Client: The target is a ribosomal protein eL8/eL30/eS12/Gadd45 domain-containing protein from Gemella.

Target sequence: MIKAYNLLGLMQRAGKLITGEDLITKNLKNNKIKLLVIAEDCGMNTKKKLTDKANFYNVQCIEFSTIENISIAIGRDNRVAVGITDDGFIKKFKQLLEEGGKQ

Starting nanobody sequence: QVQLVESGGGMVQPGGSLRLSCAASGFTFVLYGMSWVRRAPGKGPEWVSYIGSFSSASLYADSVKGRFTISRDNAKNTLYLQMNSLKPEDTALYYCARAYMYLLNLDYWGQGTQVTVSS

The two are predicted to dock like this:
């Protein structure tokens, strides 16, 4: 999983992540977010709210990691979710998760 | 195309044990939470247990806590339910279901495997 966290950091530095509930909502609506990653320990009400919004705009969601580990990986505090805006990064991220999850 | 295939059901006496398996294919298994749901004769579906993506958290219905254990082998794309101390009220058709983001948002279901607990 270290490679997946490193990739999240790279995505943040490349300007390809969107964080914050208001900005995520805006960028789901304008179709810039292509994948929504929600922390596994995100509260159920927030998780459902974000999932329902993403579904409305036809954006896939996945669960990954914790609020703490995601936040550390991208150099932020208390980030329950991240929106990824780049399909190339998404493809690589899913590949890393699949490989790491099978170990 | 998403496929979920349950196995391991059968007849067992009260107090016995069974282990159910669900073979998953057609999707990236590790990225999804998974649930077991059961349907007793003449009743609607009852959620039994959930395990998060990446084998994160496990949740159980109160009626099975301490007796059932959900697990997954992400290398084999397989979900398990270990059922111990079985009771007649556990008699049901047990379904494997894929959870999308939360335990009751079940988008794909298997055909089910029958568990019968009787003397």
């Amino acid at each position: 999983m270290i490679k997946a966290y490193n990739l999240l950091g790279l995505m943040q530095r490349a300007g390809k992540l969107i964080t914050g509930e208001d900005l995520i909502t805006k960028n789901l609506k304008n179709n810039k977010i292509k994948l929504l990653v929600i922390a596994e320990d995100c509260g159920m009400n927030t998780k459902k709210k974000l999932t329902d919004k993403a579904n409305f705009y036809n954006v896939q969601c996945i669960e990954f990691s914790t609020i703490e580990n995601i936040s550390i990986a991208i150099g932020r505090d208390n980030r329950v979710a991240v929106g990824i805006t780049d399909d190339g990064f998404i493809k690589k991220f899913k590949q890393l998760l699949e490989e790491g999850g099978k170990q | 195309q998403v496929q979920l295939v349950e196995s391991g059901g059968g007849m067992v006496q009260p107090g016995g044990s069974l282990r159910l398996s669900c073979a998953a294919s057609g999707f990236t298994f590790v990225l999804y939470g998974m649930s077991w749901v059961r349907r007793a004769p003449g009743k609607g579906p009852e959620w039994v247990s959930y395990i998060g993506s990446f084998s994160s958290a496990s949740l159980y219905a109160d009626s099975v806590k301490g007796r059932f254990t959900i697990s997954r082998d992400n290398a084999k794309n397989t979900l398990y339910l270990q059922m111990n101390s079985l009771k007649p009220e556990d008699t049901a058709l047990y379904y494997c279901a894929r959870a999308y983001m939360y335990l009751l948002n079940l988008d794909y279901w298997g055909q089910g495997t029958q568990v019968t607990v009787s003397s």

Consultant: All structures and outcomes here are predictions, with no binding measurements behind them.

Client: Numbering each chain sequentially, what happens when the binder's CDR3 changes from methionine 101 to histidine?

Consultant: It is a predicted loss, so the starting design remains the parent, the best so far on which each step builds. Met101 lies against the target's Ile38, Thr51, Cys61, Ile62 and Glu63, while the histidine variant cannot be placed reliably. A polar ring probably suits this largely nonpolar patch less well than a flexible, hydrophobic chain.

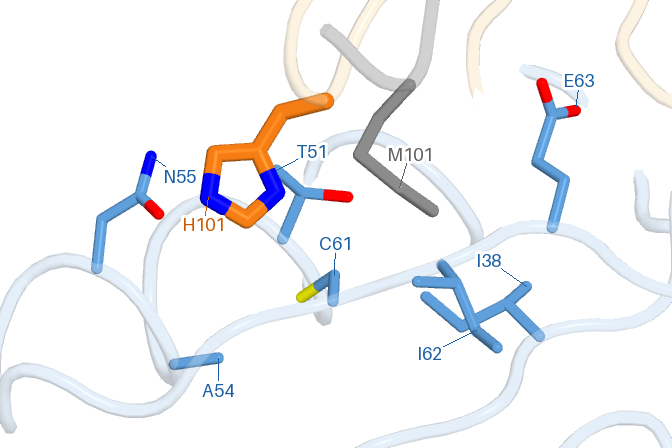
Methionine 101 to histidine, overlaid on the parent's pose, with the old side chain gray, the new one orange and target residues including Ile38, Thr51 and Cys61 blue. These views use one predicted model apiece and draw its polar contacts as dashes; the discussion ignores those that don't recur across predictions.

Client: What about leucine 31 to histidine, in CDR1?

Consultant: That scores below the parent. Leu31 touches the target's Ile62 and Leu97, and with histidine the binding mode becomes uncertain. Both partners are hydrocarbon side chains, which suggests that this spot prefers a nonpolar residue.

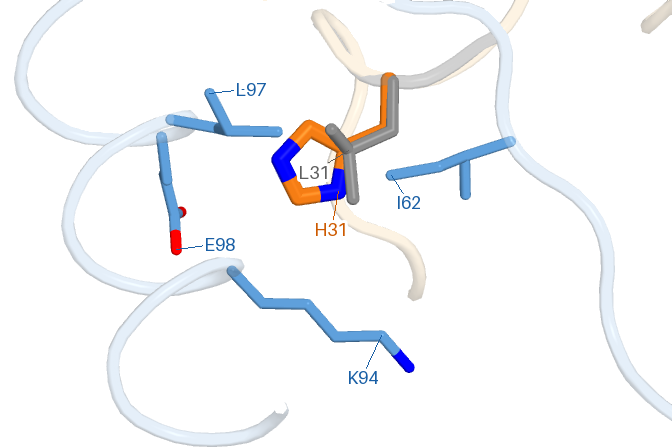
Leucine 31 to histidine, overlaid on the parent's pose near target Ile62, Lys94, Leu97 and Glu98.

Client: And serine 53 to alanine, in CDR2?

Consultant: It is predicted to destabilize the complex. Ser53 only grazes the target's Glu40 and Glu63, yet the alanine variant has no dependable pose. The hydroxyl may be useful beside these acidic groups, though such light contact does not establish the cause.

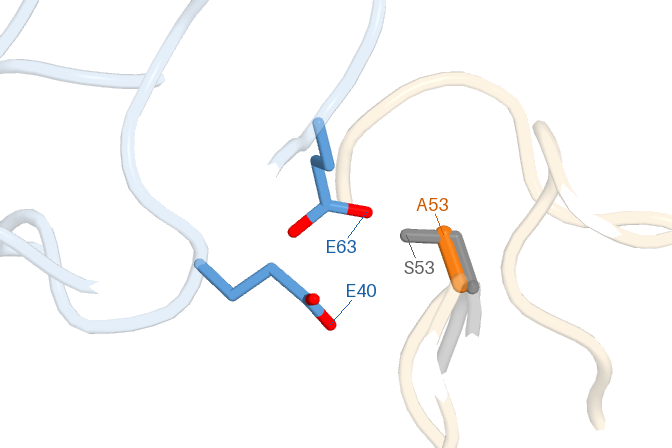
Serine 53 to alanine, with target Glu40 and Glu63.

Client: How does tyrosine 32 to histidine fare in CDR1?

Consultant: It scores about level with the parent, which is retained. Tyr32 hydrogen-bonds to the target's Gln60, whereas His32 makes no lasting contact. That bond therefore seems to contribute little.

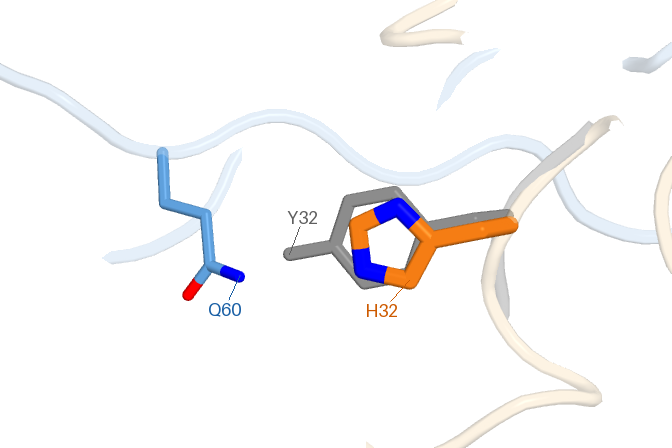
Tyrosine 32 to histidine, with target Gln60.

Client: What does serine 56 to tyrosine do in CDR2?

Consultant: It brings a predicted gain, and this variant becomes the parent. Ser56 hydrogen-bonds to the target's Glu40; Tyr56 has a backbone hydrogen bond to that residue and rests against target Glu40, Ser65 and Thr66. Its broad ring plausibly covers these loops better.

Nearby, binder Ser53 and Phe54 gain backbone hydrogen bonds to target Glu63 and Glu40 respectively, and binder Ala57 meets Glu40. Binder Val30 and Phe54 leave target Gly101, and Tyr32 loses its bond to target Gln60, so the effect extends beyond one side chain.

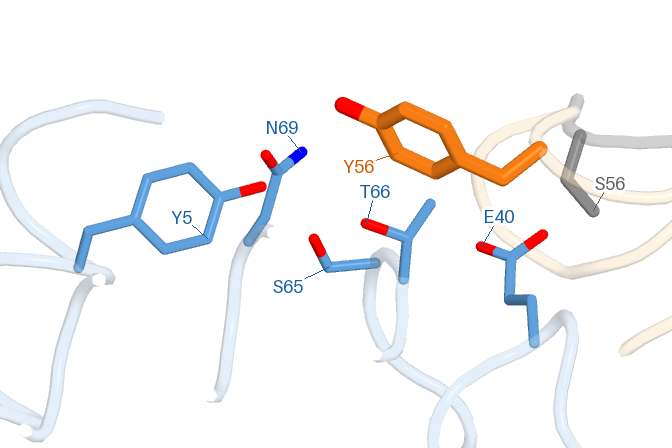
Serine 56 to tyrosine, with target residues including Glu40, Ser65 and Thr66.

Client: With Tyr56 in place, what comes of tyrosine 102 to lysine in CDR3?

Consultant: The result is a predicted loss. Tyr102 leans on the target's helix at Lys48 and Thr51. Lys102 forms a salt bridge with target Asp52 and still touches Lys48, but puts two positive charges close together. Binder Ser53 also loses its backbone bond to target Glu63, while Tyr100 and Leu103 part from target Thr51 and Met44. Repulsion and lost contacts apparently outweigh the salt bridge.

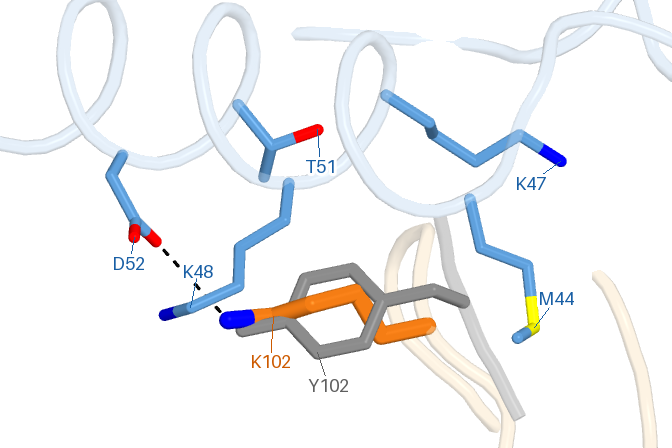
Tyrosine 102 to lysine, with target residues including Lys48, Thr51 and Asp52.

Client: Suppose CDR3 goes from methionine 101 to tyrosine?

Consultant: That scores far below the parent. Methionine fits between the target's Thr51 and the strands carrying Ile38 and Cys61 to Glu63, while tyrosine yields no convincing arrangement of the complex. As with histidine, a rigid ring may be unable to follow the shape of this site.

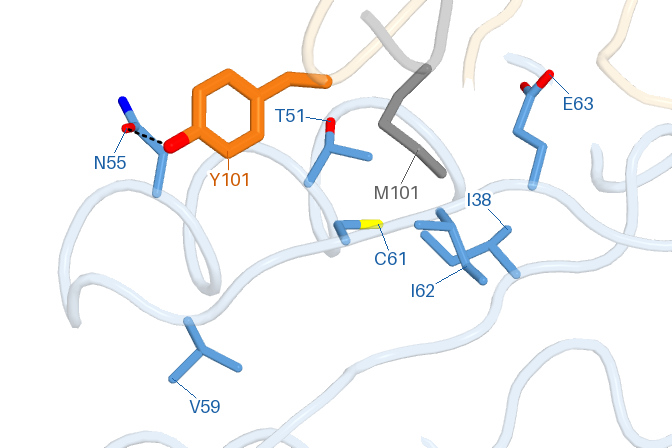
Methionine 101 to tyrosine, with target residues including Ile38, Thr51 and Ile62.

Client: And next door, tyrosine 100 to asparagine?

Consultant: The substitution is predicted to destabilize the complex. Tyr100 lies against the target's Thr51 and Cys61 and hydrogen-bonds to the Cys61 backbone. Asn100 merely brushes Thr51. Asparagine can form hydrogen bonds too, but it seems too short to make this one.

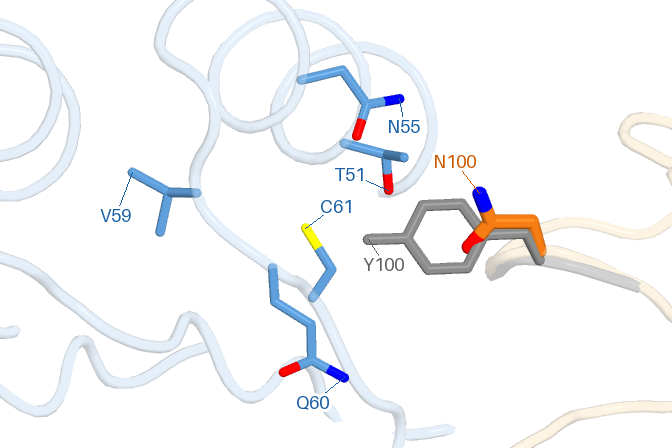
Tyrosine 100 to asparagine, with target residues including Thr51 and Cys61.

Client: What follows from tyrosine 50 to valine, in CDR2?

Consultant: A large predicted loss follows. Tyr50 hydrogen-bonds to the target's Glu63, and with valine the binder has no well-defined placement. Valine lacks both the hydroxyl and the reach for that bond, and removing the ring may also leave the binder's loops less supported.

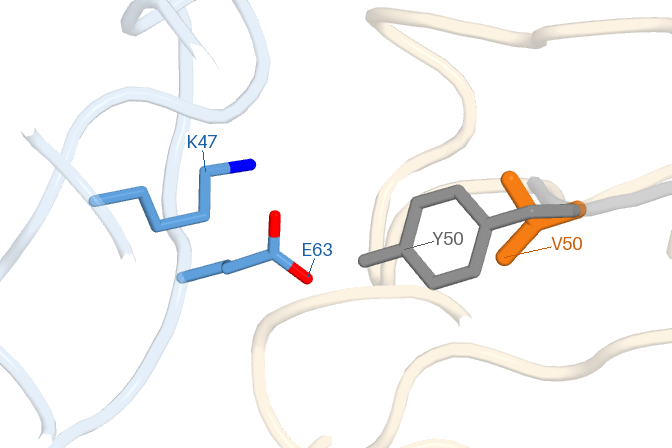
Tyrosine 50 to valine, with target Lys47 and Glu63.

Client: How does tyrosine 56 to alanine compare with the parent?

Consultant: It scores below it. Ala56 keeps the backbone hydrogen bond and contact with the target's Glu40, but no longer reaches Ser65 or Thr66. At target Gly101, binder Val30 gains a contact and framework Asn74 loses one. Since the backbone bond survives, the ring itself appears to contribute.

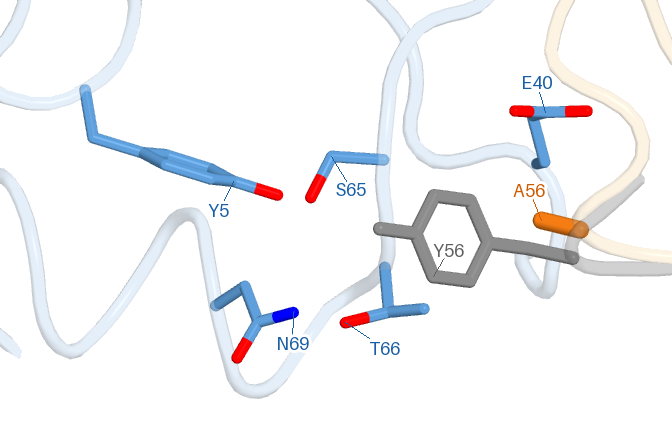
Tyrosine 56 to alanine, with target residues including Glu40, Ser65 and Thr66.

Client: What about tyrosine 56 to aspartate?

Consultant: This step is a predicted loss. Asp56 holds none of tyrosine's contacts steadily. Binder Ser53 loses its backbone bond to target Glu63 and Ala57 leaves target Glu40, although Val30 regains target Gly101. Besides removing the ring, aspartate brings a negative charge that Glu40 may repel.

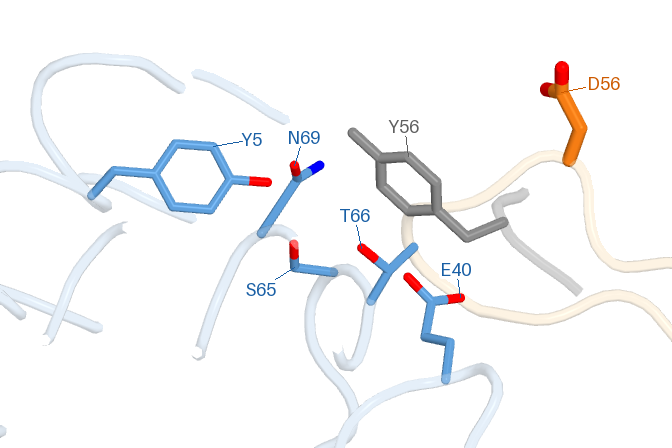
Tyrosine 56 to aspartate, with target residues including Glu40, Ser65 and Thr66.

Client: And the opposite charge, tyrosine 56 to lysine?

Consultant: Lysine also scores below the parent. It might be expected to pair with the target's Glu40, but it makes no persistent target contact, and tyrosine's packing is gone. Binder Val30 again picks up target Gly101. A complementary charge alone seems a poor replacement for the ring.

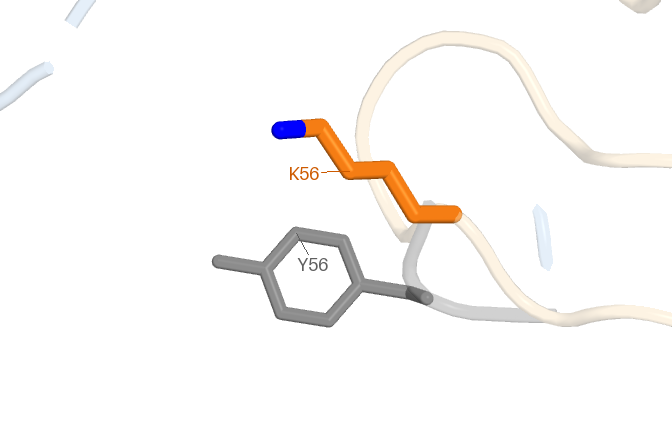
Tyrosine 56 to lysine, with the parent overlaid on the variant's pose and no target residue near enough to draw.

Client: Elsewhere in CDR2, what does glycine 52 to serine do?

Consultant: It is predicted to stabilize the complex greatly, and Ser52 joins Tyr56 in the parent. Gly52 hardly meets the target's Glu40 and Glu63, whereas Ser52 sits against Glu40 and hydrogen-bonds to it. A small hydroxyl side chain plausibly fills unused space while giving the carboxylate a partner.

Binder Tyr50 and Phe54 also gain contacts with target Met44 and Glu40 respectively, and Met101 adds a backbone hydrogen bond to target Lys47. Binder Ala57 gives up its contact with Glu40.

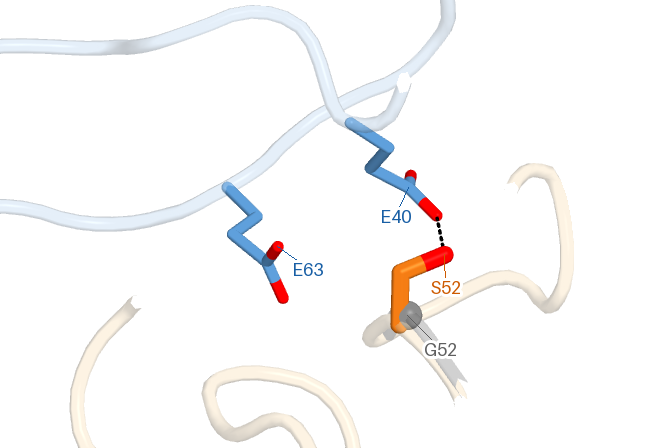
Glycine 52 to serine, with target Glu40 and Glu63.

Client: On that parent, how does tyrosine 56 to arginine fare?

Consultant: It gives a predicted loss. Arg56 reproduces tyrosine's backbone bond to target Glu40 and its packing against Glu40, Ser65 and Thr66, and binder Tyr102 even adds a contact with target Lys47. The contacts do not explain this result, though tyrosine outranks every alternative tried here.

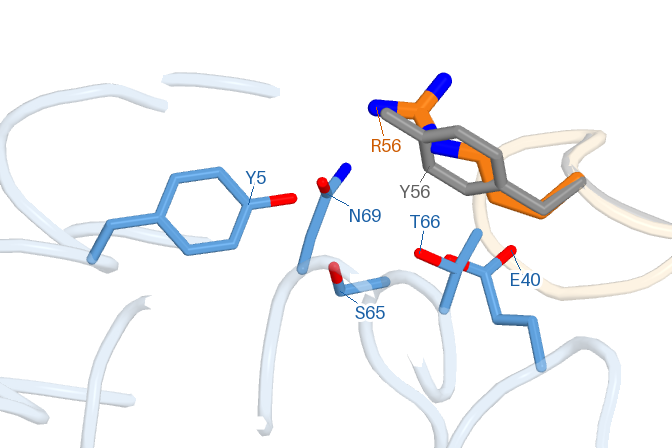
Tyrosine 56 to arginine, with target residues including Glu40, Ser65 and Thr66.

Client: What about leucine 103 to proline, in CDR3?

Consultant: That scores above the parent and is carried forward. Both residues touch the target's Met44, and binder Tyr50 loses its own contact there, so added contacts cannot account for it. Proline restricts the backbone and may hold CDR3 in a suitable shape, but that is an inference.

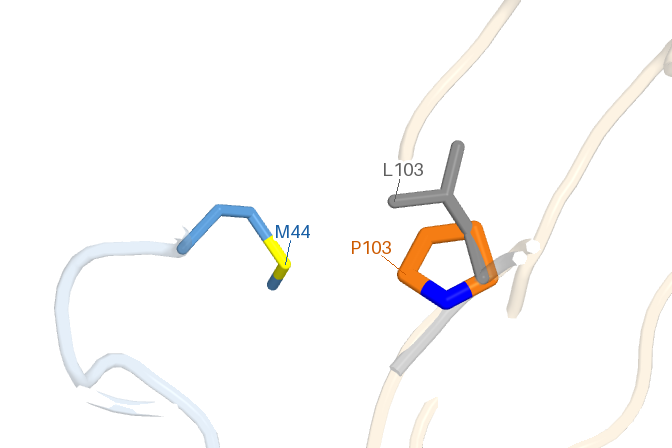
Leucine 103 to proline, with target Met44.

Client: With Pro103 included, what comes of serine 52 to glutamate?

Consultant: It is predicted to destabilize the complex severely. Ser52 hydrogen-bonds to the target's Glu40, while the glutamate variant finds no trustworthy pose. A longer, negative side chain near target Glu40 and Glu63 probably brings both crowding and repulsion.

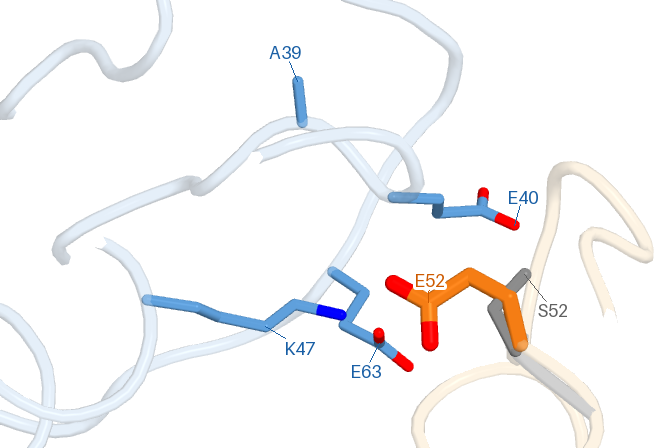
Serine 52 to glutamate, overlaid on the parent's pose near target Ala39, Glu40, Lys47 and Glu63.

Client: And tyrosine 100 to glutamate, in CDR3?

Consultant: The predicted loss is large. Glu100 only skims the target's Thr51, giving up tyrosine's packing and its hydrogen bond to the target's Cys61 backbone. Glutamate has no ring and, when charged, no side-chain hydrogen to donate. Together with asparagine, it suggests that this site wants a donor on a long, broad side chain.

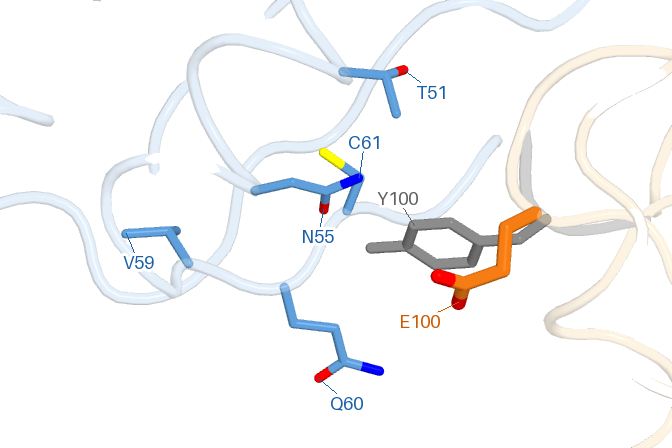
Tyrosine 100 to glutamate, with target residues including Thr51 and Cys61.

Client: How does phenylalanine 54 to histidine do in CDR2?

Consultant: It scores below the parent. Phe54 contacts the target's Met1, Phe64 and Leu97 as well as Glu40. His54 keeps the packing and backbone bond at Glu40 and adds another hydrogen bond there, but leaves all three hydrophobic partners. Binder Ser55 also loses its backbone bond to Glu40. The nonpolar packing seems worth more than the new polar contact.

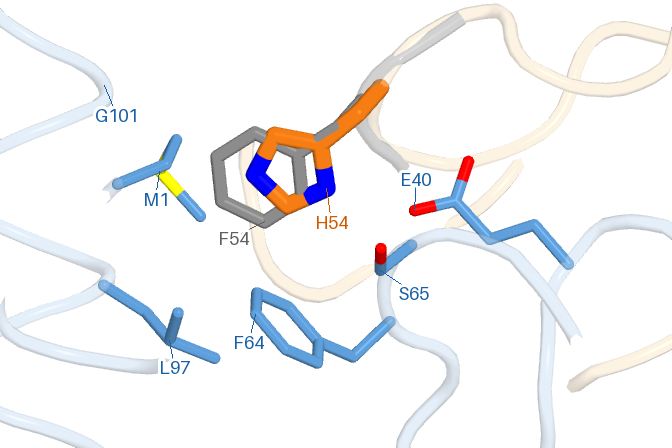
Phenylalanine 54 to histidine, with target residues including Met1, Glu40, Phe64 and Leu97.

Client: What does methionine 101 to tyrosine do now that the parent has Ser52 and Pro103?

Consultant: It is again a large predicted loss. This time Tyr101 can be placed, touching the target's Thr51, Cys61 and Ile62 and hydrogen-bonding to the Cys61 backbone. However, it lacks methionine's contacts with target Ile38 and Glu63 and the backbone bond to Lys47. Binder Leu59 leaves target Met44, and Tyr102 trades target Thr51 for Met44. This fits the idea that a ring cannot settle where the flexible chain does.

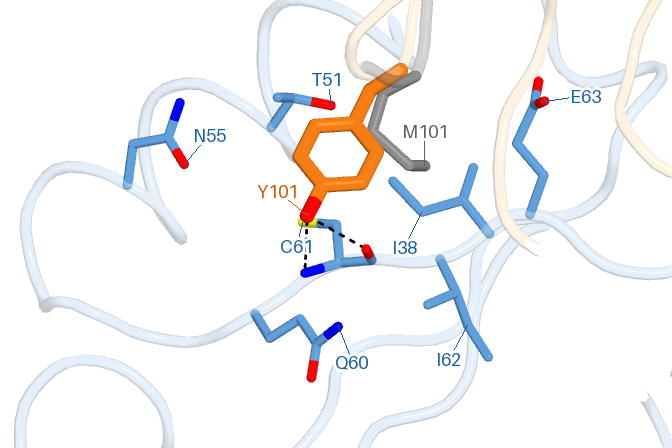
Methionine 101 to tyrosine, with target residues including Ile38, Thr51, Cys61 and Glu63.

Client: Which design ranks highest overall?

Consultant: The one combining serine 56 to tyrosine, glycine 52 to serine and leucine 103 to proline. It scores far above the start, and its interface is predicted with confidence.

Its sequence is: QVQLVESGGGMVQPGGSLRLSCAASGFTFVLYGMSWVRRAPGKGPEWVSYISSFSYASLYADSVKGRFTISRDNAKNTLYLQMNSLKPEDTALYYCARAYMYPLNLDYWGQGTQVTVSS

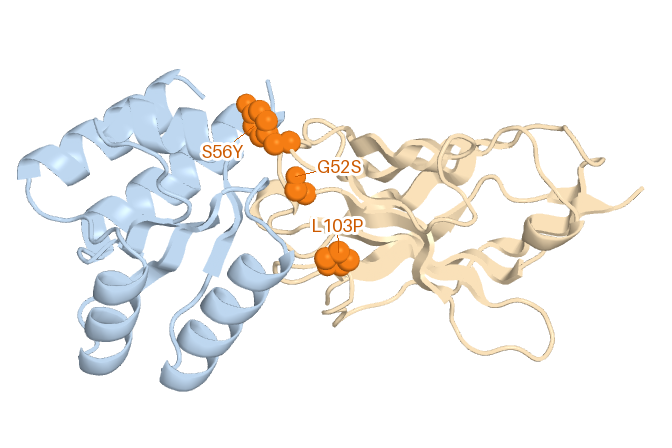
The whole final complex, with the target pale blue, the binder pale orange and the side chains that differ from the start as orange spheres.

Client: So what does this target want from a binder?

Consultant: The predictions favor a CDR2 that meets the target's Glu40 and Glu63 with neutral hydrogen-bond donors: Tyr50, and small hydroxyl side chains at Ser52 and Ser53. They also favor aromatic cover, from binder Tyr56 over target Ser65 and Thr66, and from binder Phe54 against target Met1, Phe64 and Leu97. In CDR1, nonpolar Leu31 suits target Ile62, while position 32 tolerates histidine.

In CDR3, they favor Tyr100 reaching the target's Cys61 backbone, flexible Met101 lying between the target's helix and strands, Tyr102 beside target Lys48 and Asp52, and Pro103 against target Met44.

They argue against acidic residues at binder positions 52, 56 and 100, positive ones at 56 and 102, rings at 101, histidine at 31 or 54, and smaller replacements for the tyrosines at 50, 56 and 100. Where a substitution gives up packing to make a new hydrogen bond or salt bridge, as at 54, 101 and 102, the predictions favor keeping the packing.